# Fitting an antibody to the helical face of a DUF309 protein

An exposed phenylalanine, with glutamates close by, marks our site on a DUF309 domain-containing protein from Nautiliaceae. The binder is an antibody Fv. All structures here are model-generated, and every effect on binding is predicted from them rather than measured.

Target sequence: MNEFEKYKQYIINGQYFEAHEVLEEVWQELRKTDDEIQWAYKGLINAAVAMELKKRKRKEEVYKMVWGNFEKYRKFYELSEEIKKTAEFAEKYKPF

Starting binder: VH: QVQLKESGPDLVQPSQTLSLTCTVSGFSVTEHSVHWVRQPPGKGLEWVGTLKYKGRKIYNSALKSRLSISRDTSKNQVFLKLSSLETEDTAMYYCTRDPGDFEPSGGLDYWGQGTSVTVSS VL: DIQMTQTTSSLSASLGDRVTFSCRASQDDDVYANWYQQKPDGTVKLLIFYVSKLASGVPSRFSGSGSGTDYSLTIANLEQEDFATYFCQQSDFGVLTFGSGTKLEIK

Here is the predicted structure of the unmutated complex.
């Protein structure tokens, strides 16, 4: 099961912290490169973080701000069909 | 009350390994991430590495080949080991808490007092 | 990785003055500047996080602002304890970058 499938499964299970971790681990290596796919990963990571912040009952202003980062990288979700579908999936879990 | 306190040798020789301990109270090292930050004399703050609260480690790429960060959760301690020491590793070493380690830019809200390390032959 | 640049190494000011510190990020990608005060004895204290939010116990004469790549810390009505070195910083999922610092000296 690849990292995007794990990400979605963790989100279905309410394990939003684990969802961000599985992509962040890959992203930490991607950020050392010039590959634009790193921004798609970062966007999906922020979506999961926003979900987790709401789960932890943090203030709405905080997780709205973090969700704004998911929106910031939206143009990069077109880099592959898998990423595009993963972002569409994450959109269904918007925490406000 | 949250406190972090660095301890270790104040004088070490080139080629040796530096071993520092950050002793934490007021929170568990399994609840928040801890960073190591150093400051060479007359210079600015330089990030050394991070131990995330779930145990994953992230190192400054310039130091990665010589650096090891670990913890003992039962003693609430974080460790820094820096091998193959050079005189340029002379610095004040701090440990600091990141309460929002999975949040973008949460700020480092508690700092240790720092421990001075001199690398000299 | 993002670089945080503080081009001014020192500023001189008098008690009661208003001063502004500047910091520039090398890229506009989720940079949320934090600001720290370092006293001459080496103690470090968080002042501002997430660009403009005041840390606990920090006086309201401190403020932060900025967007994109340009960030500022302002101290209104300088007091004796404010003469220190100020660092900007960002955190990006456990990777930290600090500016080089700006020392505030008494005129």
């Amino acid at each position: 099961m690849n990292e995007f499938e794990k990400y979605k499964q963790y989100i279905i299970n309410g394990q939003y912290f684990e969802a961000h971790e599985v992509l962040e681990e890959v992203w930490q290596e991607l950020r050392k490169t010039d590959d634009e796919i790193q921004w798609a990963y970062k966007g999906l990571i922020n979506a999961a973080v926003a979900m987790e912040l709401k789960k932890r009952k943090r203030k709405e202003e905080v997780y709205k701000m973090v969700w704004g980062n998911f929106e910031k990288y939206r143009k990069f979700y077109e880099l592959s069909e898998e990423i595009k579908k993963t972002a569409e999936f994450a959109e269904k879990y918007k925490p406000f | 009350q949250v406190q972090l306190k660095e301890s270790g040798p104040d004088l070490v020789q080139p080629s040796q390994t530096l071993s520092l301990t950050c002793t934490v109270s007021g929170f568990s090292v399994t609840e928040h991430s801890v960073h190591w930050v150093r400051q060479p004399p007359g210079k600015g703050l330089e990030w050394v590495g991070t131990l995330k609260y779930k145990g994953r480690k992230i190192y400054n790429s310039a130091l990665k080949s010589r650096l090891s960060i670990s913890r003992d959760t039962s003693k609430n301690q974080v460790f820094l080991k820096l091998s193959s020491l050079e005189t340029e590793d002379t610095a004040m070493y701090y440990c600091t808490r990141d309460p929002g380690d999975f949040e973008p830019s949460g700020g480092l809200d508690y700092w240790g007092q720092g421990t001075s390390v001199t690398v000299s032959s | 990785d993002i670089q945080m640049t503080q081009t001014t190494s020192s500023l001189s000011a008098s008690l009661g003055d208003r001063v502004t510190f500047s910091c520039r990020a090398s890229q506009d990608d989720d940079v949320y500047a934090n600001w720290y005060q370092q006293k001459p004895d080496g103690t470090v204290k968080l002042l501002i996080f997430y660009v403009s939010k005041l840390a606990s116990g920090v006086p309201s004469r401190f403020s932060g602002s900025g967007s994109g790549t340009d960030y500022s810390l302002t101290i209104a009505n300088l007091e004796q304890e404010d003469f220190a070195t100020y660092f900007c910083q960002q955190s990006d999922f456990g990777v930290l970058t600090f500016g080089s610092g700006t020392k505030l000296e008494i005129k």

Binder residues are labelled heavy or light, and numbering runs sequentially along each chain, without an antibody scheme. Each mutant is built on and compared with the incumbent, the best design so far.

## Light Asp28Glu and light Tyr50Lys

Light Asp28 in CDR-L1 forms a salt bridge with target Lys72, while light Tyr50 in CDR-L2 rests against target Met65. Once both substitutions are introduced, the predicted interaction strengthens, and this mutant becomes the incumbent.

Light Glu28 has no stable partner, and light Lys50 sits near the similarly charged target Arg58. Light Phe93 gains target Lys42, but contacts with target Trp39 and Glu61 disappear. These changes do not readily explain the gain.

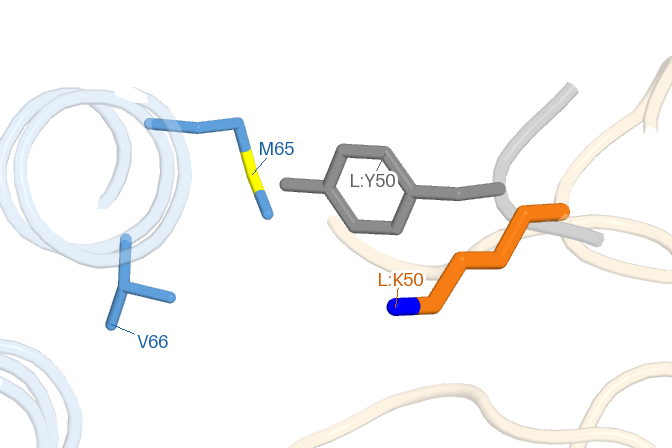
Light Tyr50Lys, with the old side chain gray, the new one orange, and target Met65 and Val66 blue. These views use one predicted model apiece and draw its polar contacts as dashes; a bond that most other predictions lack is treated as absent in the text.

## Heavy Pro99Arg and heavy Ser105His

Neither of these CDR-H3 residues steadily touches the target. Replacing them greatly weakens predicted affinity, so the incumbent stays.

The new side chains find no partners either, though light-chain contacts shift. The cost may lie in loop shape, which proline can constrain.

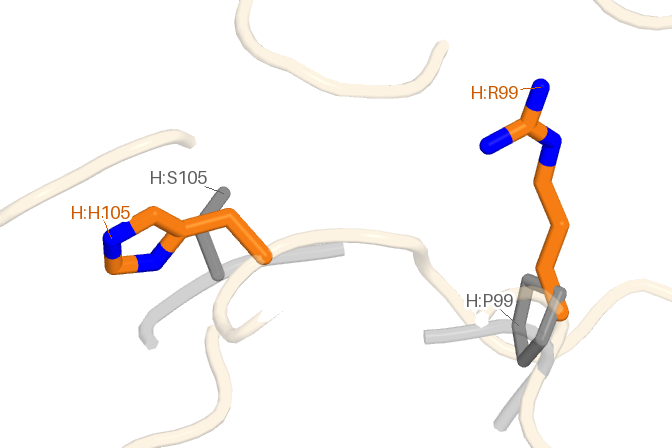
Heavy Pro99Arg and Ser105His, with no target residue near enough to draw.

## Heavy Phe102Trp

Heavy Phe102 in CDR-H3 nestles among target Phe17, His20, Val49, Glu52, Leu53 and Arg56. The predicted result is an improvement, and tryptophan is carried forward.

It keeps these neighbours except target His20, while heavy Lys52 loses its salt bridge to target Glu21. The larger ring plausibly covers more of this partly nonpolar patch.

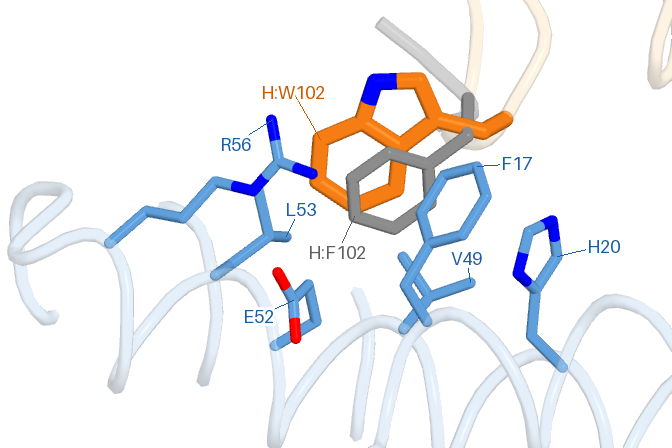
Heavy Phe102Trp among target Phe17, His20, Val49, Glu52, Leu53 and Arg56.

## Heavy Lys52Arg and heavy Lys54Tyr

In CDR-H2, heavy Lys52 pairs with target Glu24, and heavy Lys54 touches target Phe17 and pairs with Glu18. Predicted binding is far weaker for the mutant than for the incumbent.

No reliable binding arrangement emerges. Removing a positive charge beside an acidic helix is a possible cause, but this pair cannot separate the substitutions.

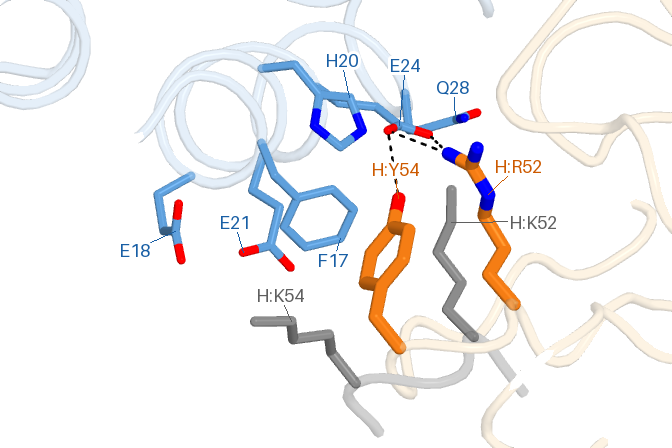
Heavy Lys52Arg and Lys54Tyr near target Phe17, Glu18, Glu21 and Glu24.

## Heavy Tyr53Glu and heavy Trp102Val

Heavy Tyr53 leans on target Phe17, and heavy Trp102 covers the patch around target Val49 and Leu53. The computed comparison is roughly a tie, and the incumbent stays.

Valine reaches the same residues as tryptophan. Heavy Glu53 keeps target Phe17 and adds a salt bridge to Arg56, while light Asp30 gains a hydrogen bond to target Asn46. These polar gains may offset the smaller nonpolar surface.

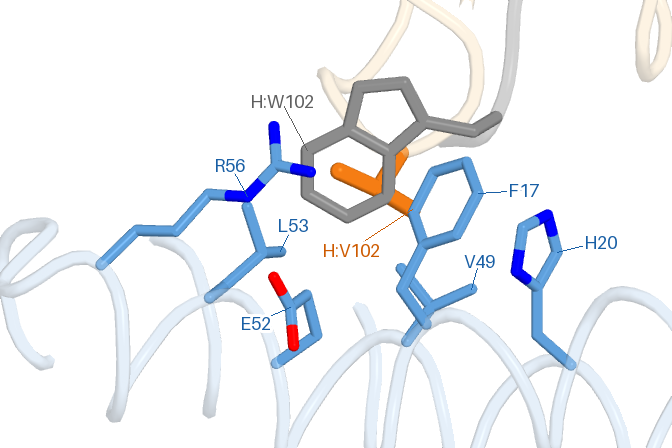
Heavy Trp102Val among target Phe17, Val49, Leu53 and Arg56.

## Heavy Lys52Gln and heavy Pro104Met

Heavy Lys52 pairs with target Glu24, and heavy Pro104 lies against target Val66. Should the binder carry both substitutions, its affinity is expected to fall sharply.

The mutant cannot be placed with confidence. Glutamine lacks lysine's charge and methionine lacks proline's rigidity, and either loss could matter.

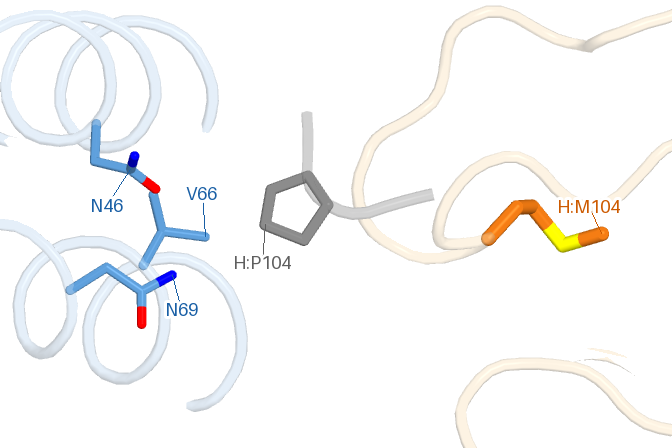
Heavy Pro104Met laid onto the incumbent's pose, near target Asn46, Val66 and Asn69.

## Heavy Trp102Glu and light Asp29Tyr

Heavy Trp102 occupies the patch around target Val49, while light Asp29 has a backbone hydrogen bond with target Lys72. With both substitutions introduced, the modelled interaction weakens greatly.

The complex is too uncertain to assign contacts. Burying a carboxylate against nonpolar residues is probably costly, although the tyrosine may contribute.

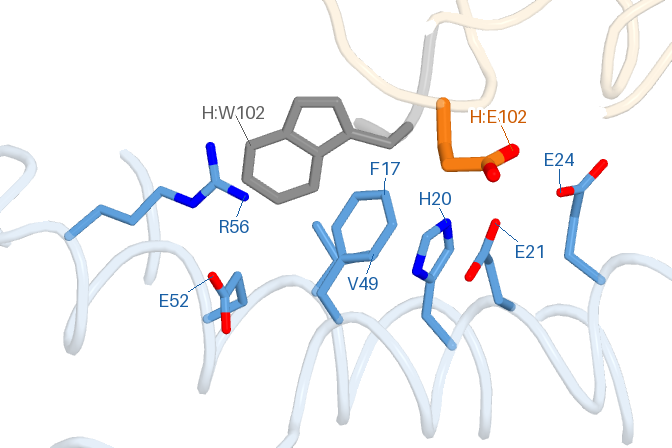
Heavy Trp102Glu laid onto the incumbent's pose, near target Phe17, Val49, Glu52 and Arg56.

## Light Gly94Phe

Light Gly94 in CDR-L3 has no lasting target contact, although both its neighbours do. Phenylalanine here severely weakens predicted affinity.

No convincing complex forms in the model. The loop may need glycine's backbone freedom, or simply lack room for a ring.

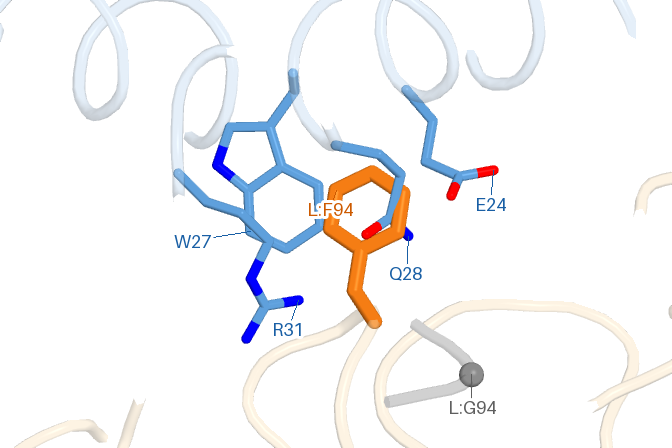
Light Gly94Phe laid onto the incumbent's pose, near target Glu24, Trp27, Gln28 and Arg31.

## Heavy Trp102Glu and light Asp30Phe

Heavy Trp102 covers target Phe17, Val49 and Leu53. Light Asp30 pairs with target Lys42, touches Asn69 and hydrogen-bonds to Tyr73. In sum, the prediction is a major setback.

The binding geometry is unresolved. Charge enters a greasy patch while a greasy ring enters a polar one, so both substitutions are suspect.

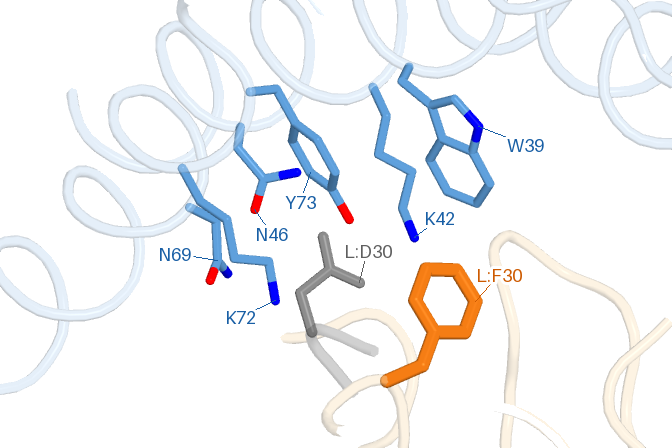
Light Asp30Phe laid onto the incumbent's pose, near target Lys42, Asn69, Lys72 and Tyr73.

## Heavy Tyr53Met and heavy Asp101Glu

Heavy Tyr53 touches target Phe17, whereas heavy Asp101 has no regular partner. Computed binding strength is higher than for the incumbent, and both substitutions are kept.

Methionine retains target Phe17 and, being flexible, may fit its ring better. Heavy Glu101 approaches target Glu24, a like-charge encounter that does not explain the gain. Neither substitution can be credited alone.

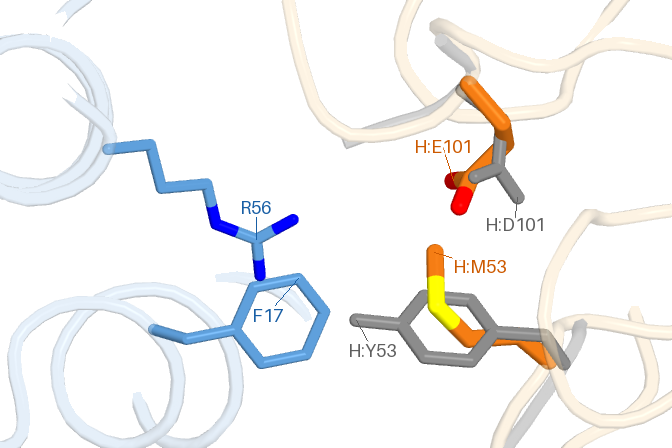
Heavy Tyr53Met and Asp101Glu with target Phe17 and Arg56.

## Heavy Lys54Tyr

Heavy Lys54 now lies along target Phe17 and Glu21. In predicted binding, the advantage goes to the incumbent by a wide margin.

Tyrosine keeps target Phe17 and hydrogen-bonds to target Arg56, and some contacts appear elsewhere. However, heavy Met53 loses target Phe17, and heavy Arg56 loses its salt bridge to target Glu24. The ring may displace its neighbours while removing a useful charge.

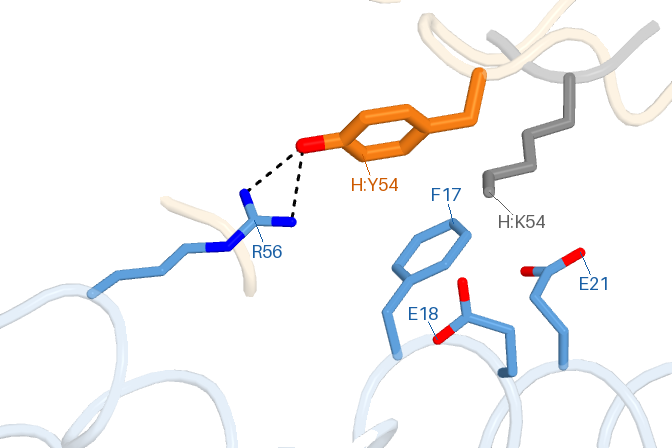
Heavy Lys54Tyr beside target Phe17, Glu18, Glu21 and Arg56.

## Heavy Lys52Ala and heavy Arg56Asn

Both original residues form salt bridges with target Glu24, and heavy Arg56 also touches target Glu25. If the binder takes these substitutions, its predicted affinity drops steeply.

No dependable pose results, plausibly because target Glu24 loses its positive partners.

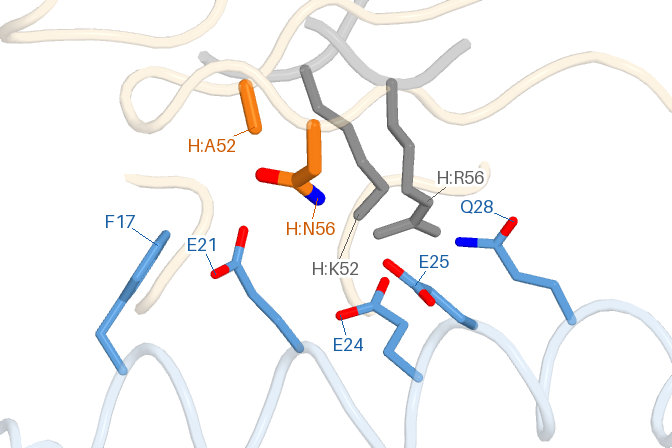
Heavy Lys52Ala and Arg56Asn near target Glu21, Glu24 and Glu25.

## Light Val95Pro

Light Val95 in CDR-L3 rests against target Arg31. Once proline replaces it, the computed interaction becomes much weaker.

The binder's placement is uncertain. Proline restricts the backbone and removes an amide hydrogen, which may distort this closely engaged loop.

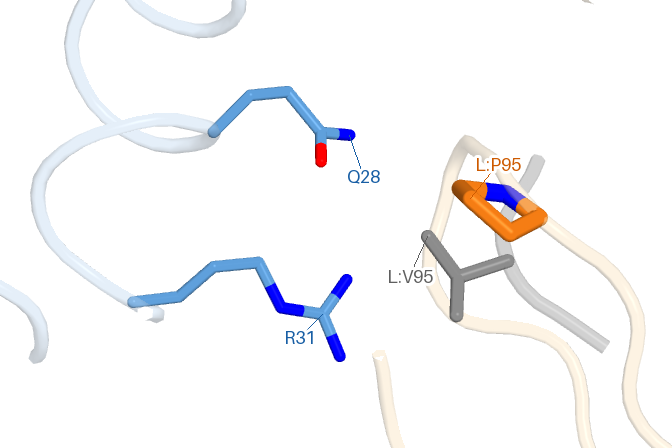
Light Val95Pro beside target Gln28 and Arg31.

## Light Asp92Leu

Light Asp92 forms salt bridges with target Arg31 and Lys42, has a backbone hydrogen bond with that arginine, and touches target Trp27. Leucine greatly reduces predicted affinity.

The model offers no trustworthy contacts. Leucine is similarly branched but uncharged, suggesting that the carboxylate is what suits these basic neighbours.

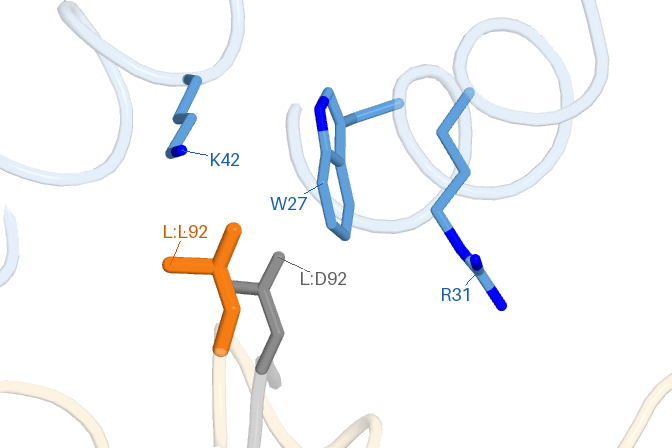
Light Asp92Leu beside target Trp27, Arg31 and Lys42.

## Heavy Ile58Leu and light Tyr32Thr

Heavy Ile58 touches target Gln28, and light Tyr32 touches target Met65. The predicted change is about neutral, and neither substitution is kept.

Leucine preserves its contact, while the shorter threonine has no steady one. The contact with target Met65 may therefore contribute little, unless leucine compensates.

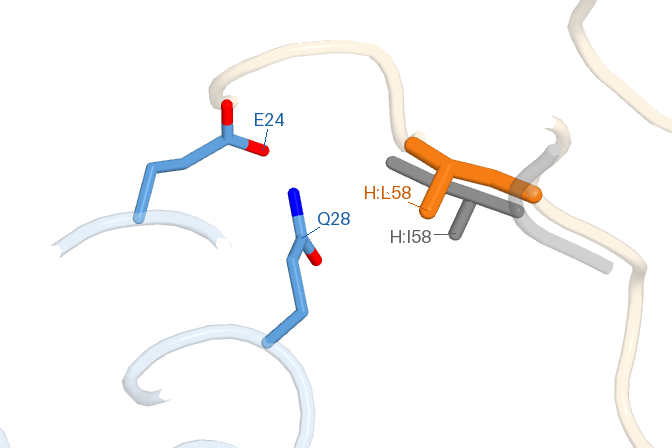
Heavy Ile58Leu near target Glu24 and Gln28.

## Heavy Lys52Arg and light Val95Pro

Heavy Lys52 pairs with target Glu24, and light Val95 meets target Arg31. Modelled binding strength is far below the incumbent's.

No clear pose emerges. The proline does comparable harm alone, so we learn little about the arginine.

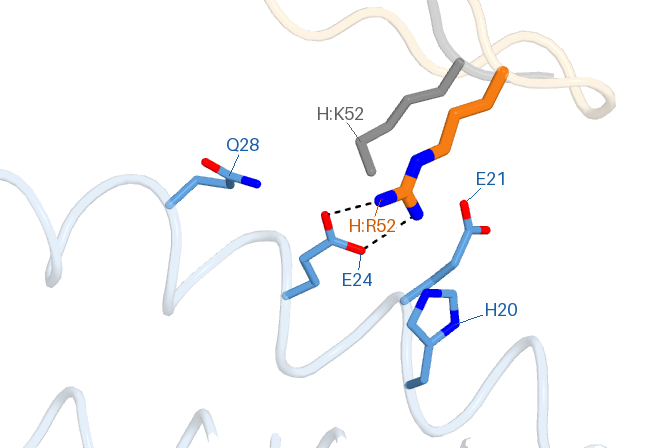
Heavy Lys52Arg near target His20, Glu21, Glu24 and Gln28.

## Heavy Arg56Ile and light Val95Phe

Heavy Arg56 engages target Glu24 and Glu25, while light Val95 contacts target Arg31. The computed comparison strongly favors the incumbent.

The mutant's contacts cannot be assigned reliably. A lost salt bridge, crowding in CDR-L3, or both could be responsible.

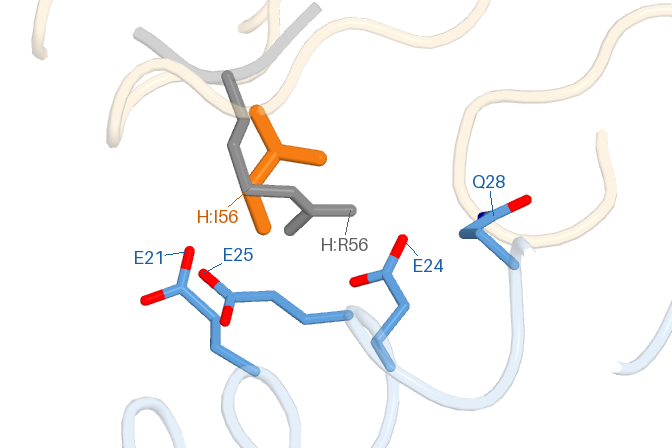
Heavy Arg56Ile near target Glu21, Glu24, Glu25 and Gln28.

## Heavy Trp102Phe and heavy Glu103Asp

Heavy Trp102 spans the patch from target Phe17 to Arg56, and heavy Glu103 pairs with target Arg58. Should both side chains shrink in this way, affinity is predicted to fall, so the incumbent stays.

Phenylalanine gains target His20 but loses target Arg56, and aspartate only grazes target Arg58. Reduced reach seems to outweigh new bonds from heavy Lys52 to target His20 and Glu21.

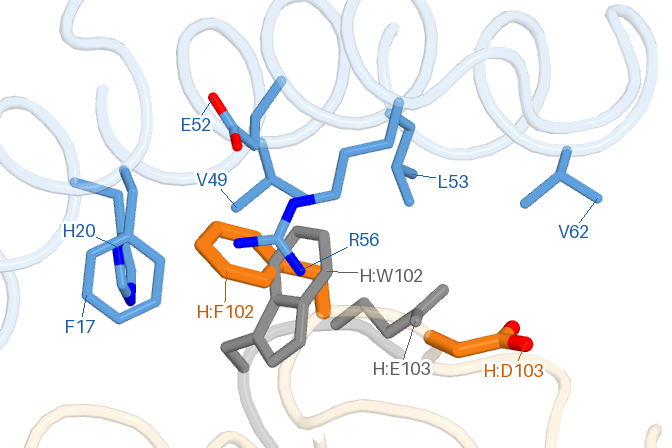
Heavy Trp102Phe and Glu103Asp with target Phe17, His20, Val49, Leu53 and Arg56.

## The resulting design and what the target wants

The best design carries light Asp28Glu and Tyr50Lys with heavy Tyr53Met, Asp101Glu and Phe102Trp. It is predicted to bind far better than the start, with a confidently modelled interface.

Final binder: VH: QVQLKESGPDLVQPSQTLSLTCTVSGFSVTEHSVHWVRQPPGKGLEWVGTLKMKGRKIYNSALKSRLSISRDTSKNQVFLKLSSLETEDTAMYYCTRDPGEWEPSGGLDYWGQGTSVTVSS VL: DIQMTQTTSSLSASLGDRVTFSCRASQEDDVYANWYQQKPDGTVKLLIFKVSKLASGVPSRFSGSGSGTDYSLTIANLEQEDFATYFCQQSDFGVLTFGSGTKLEIK

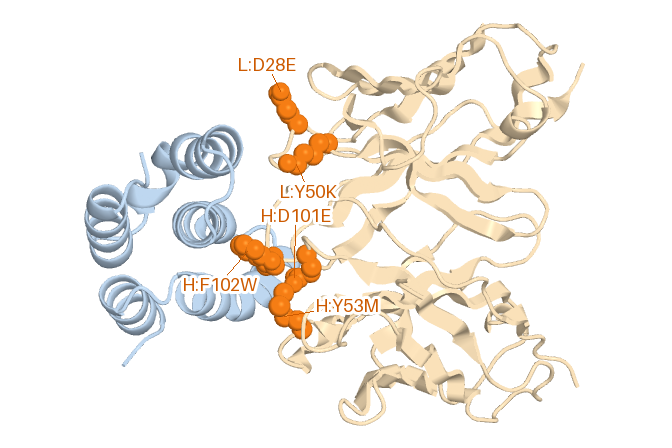
The whole final complex, with the target pale blue, the binder pale orange and side chains that differ from the start as orange spheres.

The predictions favor a large aromatic at heavy 102, against target Phe17, Val49 and Leu53. Tryptophan outperforms phenylalanine, although valine ties with it when accompanied by heavy Glu53. Nearby, the favored design places heavy Met53 and Lys54 against target Phe17 and uses heavy Glu103 to reach target Arg58.

They also favor complementary charges: heavy Lys52 and Arg56 facing target Glu24, light Asp92 between target Arg31 and Lys42, and light Asp30 beside that lysine. Of these, only light Asp92 is tested alone. In CDR-L3, light Phe93, never varied, lies across target Trp27 and Ile45, followed by the small light Gly94 and Val95.

The predictions argue against removing those charges, placing an acid at heavy 102, putting a ring at heavy 54 or light 94, or introducing proline at light 95. Even residues without direct contacts deserve care, since they may hold the loops in shape.